A helical minibinder against an XRE family regulator

The target, a putative transcriptional regulator of the XRE family from Desulfovibrionaceae, or possibly one domain of it, has this sequence: MNDLQTAFGDHLRFLRKAKNMTQEKLAEKSGLSVQYLGDVERGKANPTIAILEKIGSALEVSLVELFDIEDFQAHSDDLRQFVQEYVIRADSESIRRLYGIIRIISS

The starting binder is 63 residues long: SSSSDFLLDWLLYRYAQLSEELDAIKASGDTSEEARRRAREIVEELEAVKELMERIVEARRRS

Co-folded model of the target and the binder:
Amino acid sequence: MNDLQTAFGDHLRFLRKAKNMTQEKLAEKSGLSVQYLGDVERGKANPTIAILEKIGSALEVSLVELFDIEDFQAHSDDLRQFVQEYVIRADSESIRRLYGIIRIISS
Amino acid sequence: SSSSDFLLDWLLYRYAQLSEELDAIKASGDTSEEARRRAREIVEELEAVKELMERIVEARRRS
């Protein structure tokens, strides 16, 4: 369902193992509980930017490097469906807010 | 492909999720301390996500 979260979680696990770290060690360095870190790796949690920065710091990578996930094509279908459903249900203010963000990220 | 493209997509998804949750709290009429705290947390995160998206786009335009 949340392909983006699953893809990120899988990549985080890969990076952690590449650094020879246990979940316990990464959680300690990140200031997170082991349970929460495990949930992130399983794609079951939605970390804030602040939490992602703590994880990146503990792994000694930038946020951009933390999200360096090759060839994730399946996420576009999930994104399209989510946006379509949101637009159908959203009020005018929410649509203007979304439009503003789309303008920012469009090149 | 690019890591910043995935990050932007992830940030957009998070922004929409958080916006939807905030809208649901407003629609519920729940004025409890817990609901107000959650709403403030969401607003703060929306700003953090928006600011990061702006920085990524700005950095790409300069490169």
């Amino acid at each position: 369902m949340n392909d983006l979260q699953t893809a990120f979680g899988d990549h985080l696990r890969f990076l952690r193992k590449a650094k020879n770290m246990t979940q316990e060690k990464l959680a300690e360095k990140s200031g997170l509980s082991v349970q929460y870190l495990g949930d992130v790796e399983r794609g079951k949690a939605n970390p804030t930017i602040a939490i992602l920065e703590k994880i990146g710091s503990a792994l000694e990578v930038s946020l951009v490097e933390l999200f360096d996930i090759e060839d994730f094509q399946a996420h576009s279908d999930d994104l399209r469906q989510f946006v379509q459903e949101y637009v159908i249900r959203a009020d005018s203010e929410s649509i203007r807010r979304l439009y503003g963000i789309i303008r920012i990220i469009s090149s | 492909s690019s890591s910043s493209d995935f990050l932007l997509d992830w940030l957009l998804y998070r922004y929409a999720q958080l916006s939807e949750e905030l809208d649901a709290i407003k629609a519920s009429g729940d004025t409890s301390e817990e609901a107000r705290r959650r709403a403030r947390e969401i607003v703060e995160e929306l700003e953090a996500v928006k600011e990061l998206m702006e920085r990524i786009v700005e950095a790409r335009r300069r490169s």

The site is largely helical and hydrophobic, and the binder meets it with two helices. The first lays F6, L7 and W10 against a patch that includes target L4, V64 and F67, continues past target L79, F82 and Y86, and reaches target S94 and R97 with its D23. The second covers target I49, I101, I104 and I105. All structures here are computed, and every change in binding is a prediction, with no measurement behind it. Each variant is built on the incumbent, the best design so far, and compared with it.

We begin with A48L in the binder's second helix, where the alanine rests against target I49. With this swap, the predicted hold on the target loosens. The leucine only grazes I49, so the added carbons buy no extra packing. Probably the larger side chain cannot settle where the methyl group sat.

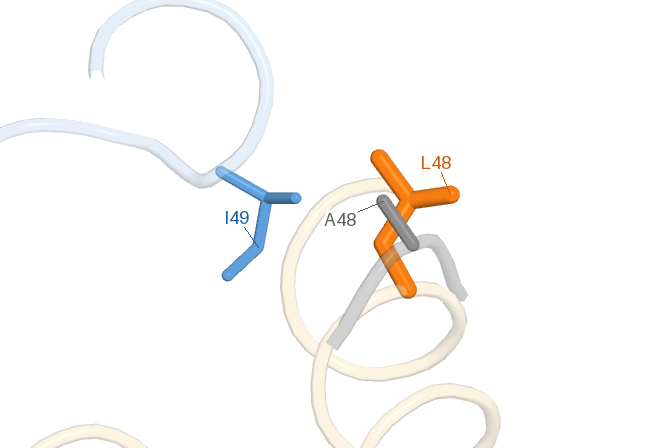
The A48L swap beside target I49, with the old side chain in gray, the new one in orange and the target's residues in blue. Here and below, any dashes link polar atoms that lie close in one sampled model; the description keeps to bonds found in a majority of the models.

R14L, in the first helix, replaces an arginine that lies against N46 in a target loop. Predicted binding trails that of the incumbent by a wide margin. The variant has no reliable placement on the target, so there are no new contacts to read. Since asparagine offers a polar amide, a reasonable guess is that this spot wants a partner that can hydrogen bond, which leucine's side chain cannot.

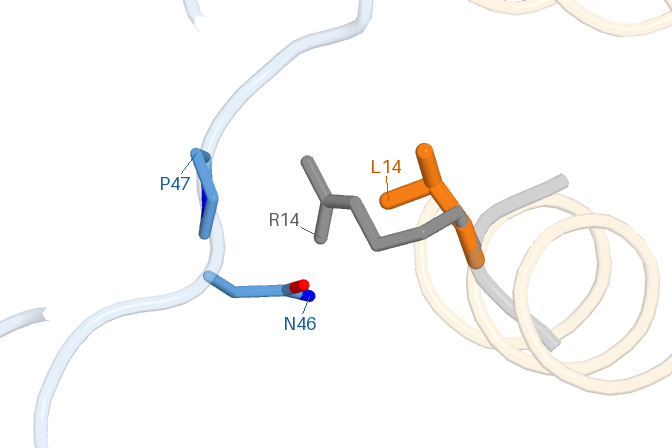
R14L, with target N46 and P47.

S4I changes a serine at the start of the first helix that just brushes target V64. The modelled interaction is undermined. The isoleucine does pack against V64, and binder W10 picks up target Q5, so the contacts do not explain the loss. Serine is well suited to the opening of a helix, and a branched side chain may serve less well there.

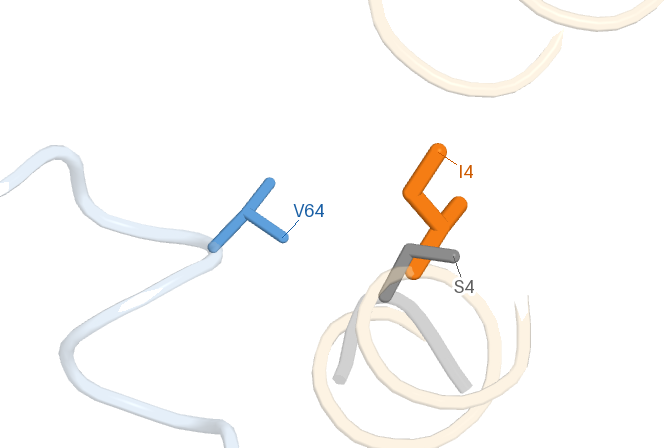
S4I, with target V64.

A16P falls in the middle of the first helix, where alanine touches target F82. In the computed complex, this variant binds less favorably than the incumbent. The proline reaches both F82 and Y86 of the target, but it lacks the backbone amide hydrogen that a helix needs. Strain in the helix probably outweighs the added contact.

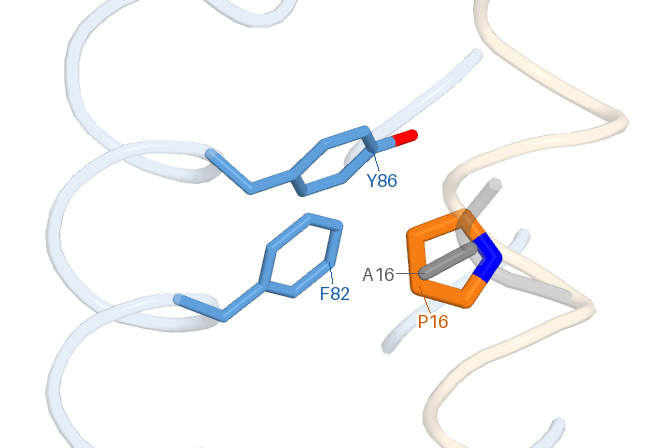
A16P, with target F82 and Y86.

K50Q alters a lysine in the second helix that leans on target I101. Predicted binding improves, and the variant becomes the incumbent. Glutamine keeps the I101 contact, while binder W10 gains contacts with target Q5 and F8. A neutral amide may be cheaper than a charge to hold against a hydrophobic surface, though the benefit could also come from a small adjustment of the whole interface.

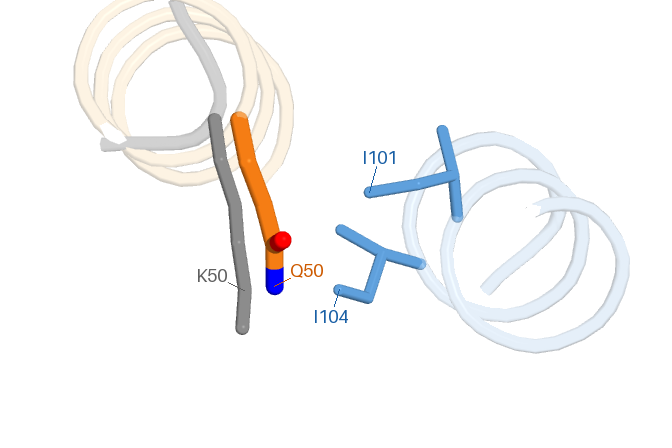
K50Q, with target I101 and I104.

E20D shortens a first-helix glutamate that, in the incumbent, lies on target Y86 and forms a salt bridge with target R89. This variant is likely the looser binder by prediction. Aspartate retains both interactions, so no missing contact accounts for it. It is a poorer helix former than glutamate and has one less methylene to lay against the tyrosine, and either could matter.

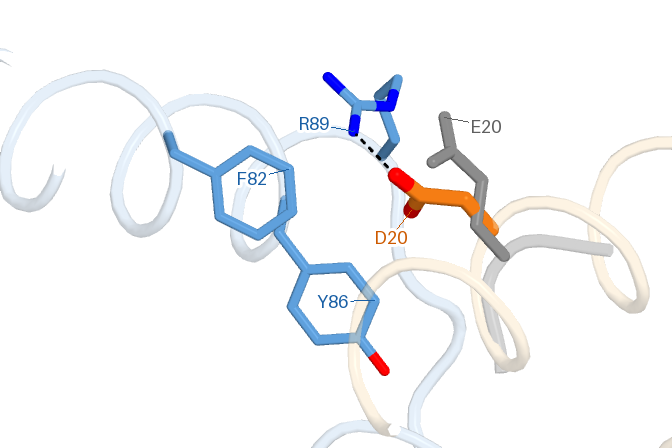
E20D, with target F82, Y86 and R89.

D9L replaces a first-helix aspartate that sits against target L79. The computed grip tightens, and L9 is carried forward alongside Q50. The binder shifts on the target, bringing the leucine onto target I105 and binder L12 onto target F82 and I101, while binder Y13, Y15 and S19 each give up a contact. The likely gain is from removing a carboxylate from hydrophobic surroundings, where it would shed water with little in return. With the whole binder moving, no single new contact can be credited.

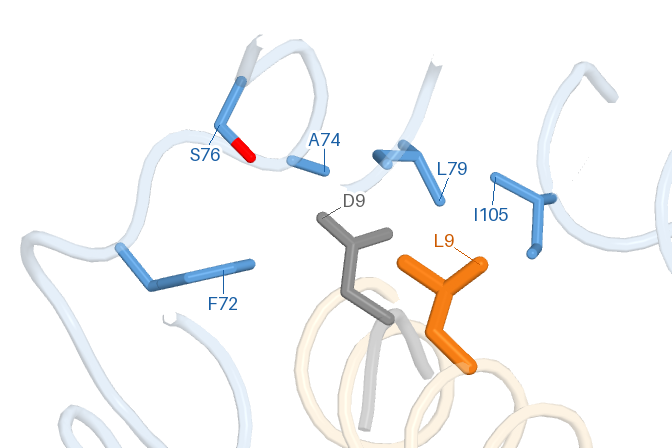
D9L, with target F72, L79 and I105 among the residues drawn.

S2N and Y15F come together. Binder S2, in the N-terminal loop, has no lasting contact with the target, and Y15 lies along target R97. Predicted binding resembles that of the incumbent, so neither swap is kept. The asparagine also stays clear of the target, the phenylalanine moves onto target L98, and binder R60 loses its contacts with target I104. The tyrosine hydroxyl seems dispensable here.

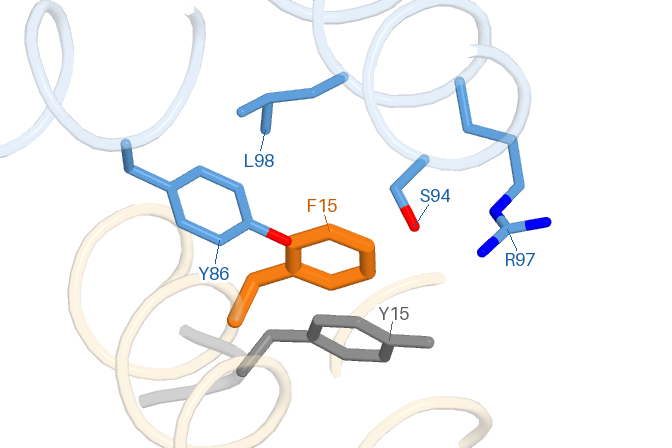
Y15F, with target Y86, S94, R97 and L98.

Another variant combines S3K, R14H and A16L. Beforehand, binder S3 touches target D68, R14 lies against target N46, and A16 contacts target F82 and Y86. The predicted interaction is reinforced, and all three swaps pass into the incumbent. The lysine only skims target V64, F67 and D68. The histidine stays on N46 and adds a hydrogen bond to it, which fits the idea that position 14 needs a polar group, though not necessarily arginine. The leucine offers the two aromatic rings more hydrophobic surface and, unlike proline, is comfortable in a helix. Both are plausible contributors, but the credit cannot be divided among the three swaps.

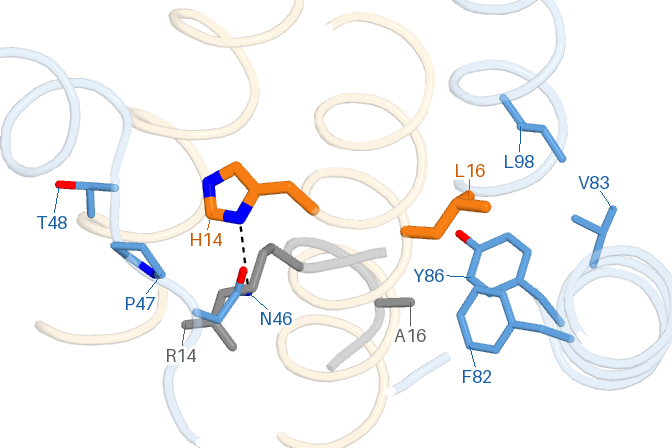
A16L and R14H, with target N46, F82 and Y86 among the residues drawn.

Y15F now comes alone, with the tyrosine resting on target I101. In the model, the variant binds about as favorably as the incumbent, which stays in place. The phenylalanine touches both R97 and I101 of the target, while binder Y13 loses target L79. Either ring appears to do the job at position 15.

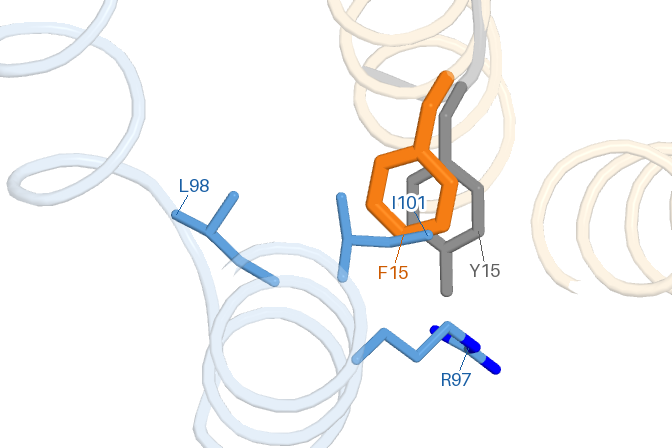
Y15F, with target R97, L98 and I101.

Y15F is then paired with Y13K. Binder Y13 packs against target L4, L79 and F82, and Y15 against target I101. Computed binding improves, and both swaps are retained. The lysine keeps L4 and F82, presumably through its aliphatic stem, and adds a hydrogen bond to target Q5 and a salt bridge with target D78. F15 again spans target R97 and I101. Because Y15F alone made no clear difference on this same incumbent, Y13K is the likely source of the gain. Lysine seems to suit a boundary where a hydrophobic floor meets a polar, acidic rim.

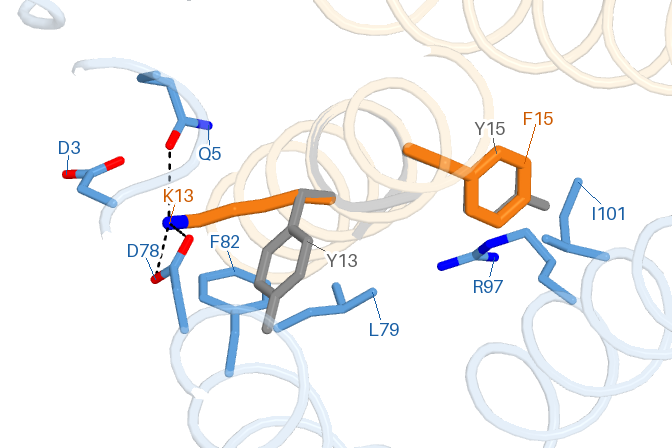
Y13K and Y15F, with target Q5, D78, F82, R97 and I101 among the residues drawn.

E54R reverses the charge of a second-helix residue that touches target I104. The prediction puts this variant on a par with the incumbent, and it is not adopted. Arginine makes the same contact, and binder F6 loses target H75. The isoleucine probably meets only the carbon stem of either side chain, leaving the charge with little to do.

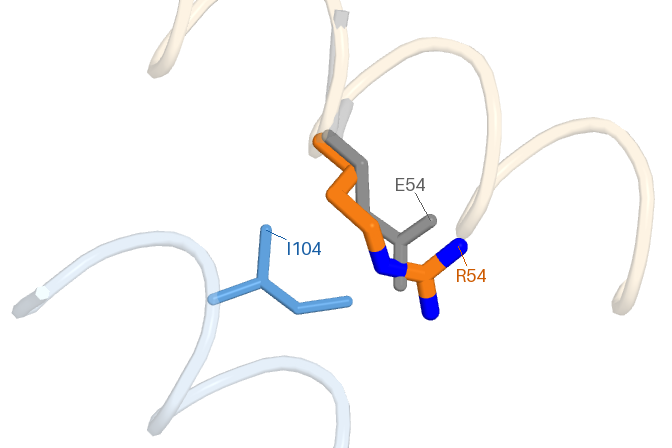
E54R, with target I104.

E20I returns to the binder glutamate that lies on target Y86 and pairs with target R89. The modelled hold is essentially unchanged, so the glutamate stays. Isoleucine gives up the salt bridge but packs against target F82 as well as Y86, which looks like an even trade. Recall that aspartate kept the bridge and was predicted to bind worse. Together these suggest that nonpolar surface against the aromatic rings matters at least as much as the charge.

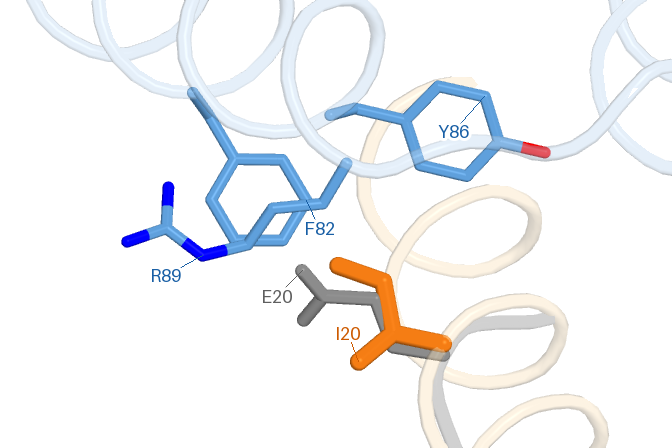
E20I, with target F82, Y86 and R89.

V43E and L52V both fall in the second helix, where binder V43 makes no consistent contact and binder L52 touches target I49. Predicted binding resembles the incumbent's, and the pair is set aside. The glutamate remains off the interface, and the smaller valine still reaches I49. Binder L11 loses I49 while binder L7 gains target L63. Position 52 apparently tolerates some loss of bulk.

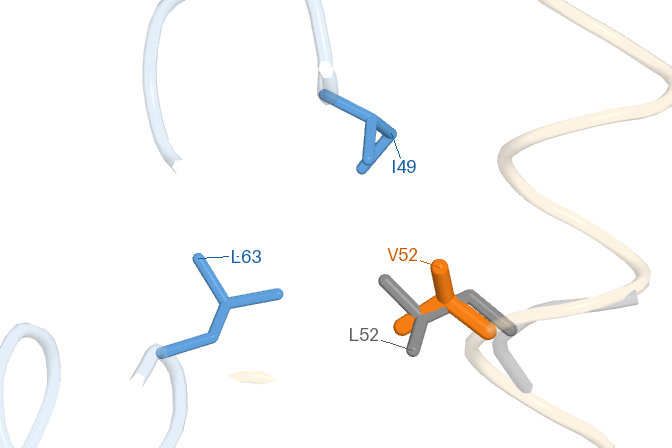
L52V, with target I49 and L63.

D5L, E34A and E54R are tried as a group. Binder D5 touches target F72, E34 has no regular partner on the target, and E54 lies against target I104. The computed interaction is largely undisturbed, and the incumbent stands. L5 and R54 keep the same partners, and A34 makes no stable contact. Binder S19 gains hydrogen bonds to target Y86 and R97, while binder L7 and V57 each lose a contact. Changing aspartate to leucine brings no evident benefit in this combination, as it did at position 9, perhaps because position 5 lies nearer the edge of the interface.

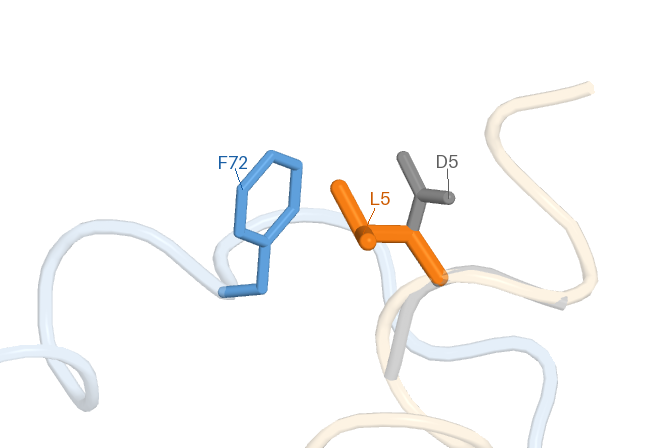
D5L, with target F72.

S2N and E54R are combined, with binder S2 now just grazing target F72 and E54 still on target I104. In the modelled complex, the variant binds about as well as the incumbent and does not replace it. The asparagine has no persistent contact, the arginine stays on I104, and a few contacts come and go elsewhere. This agrees with the other variants at these positions, where neither swap has shown a clear effect.

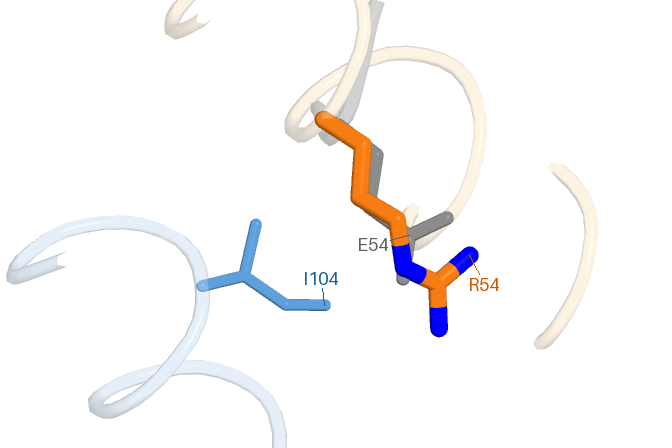
E54R, with target I104.

The best design overall is therefore the incumbent carrying S3K, D9L, Y13K, R14H, Y15F, A16L and K50Q. It is predicted to bind far better than the starting design, with a confidently modelled interface. Its sequence is: SSKSDFLLLWLLKHFLQLSEELDAIKASGDTSEEARRRAREIVEELEAVQELMERIVEARRRS

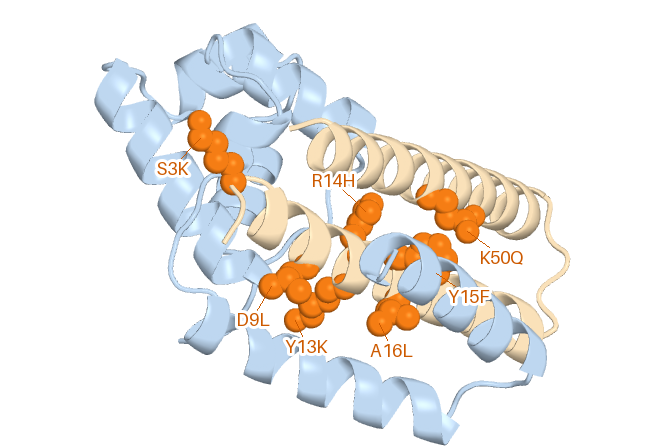
The whole final complex, with the target in pale blue, the binder in pale orange and the side chains that differ from the start as orange spheres.

For this target, the predictions favor a continuous hydrophobic face along the binder's first helix. F6, L7 and W10, which were never varied, cover the patch around target L4 and F67. Leucine suits position 9, which ends up against target L4, F72 and L79. Binder L16 fits among target F82, V83, Y86 and L98, although it arrived with other swaps, and either aromatic ring tried serves at 15. On the second helix, binder V49 and L52 cover target I49, while M53 and a neutral glutamine at 50 meet target I101.

Around that face, the predictions favor polar groups with specific partners: lysine at 13 for target Q5 and D78, and a hydrogen-bonding residue such as histidine at 14 for target N46. Binder D23, also untested, pairs with target S94 and R97. Position 20 accepts glutamate or isoleucine, and 54 accepts either charge. They disfavor leucine at 14 above all, and also proline at 16, aspartate at 9 or 20, lysine at 50, and the bulkier hydrophobic residues tried at 4 and 48.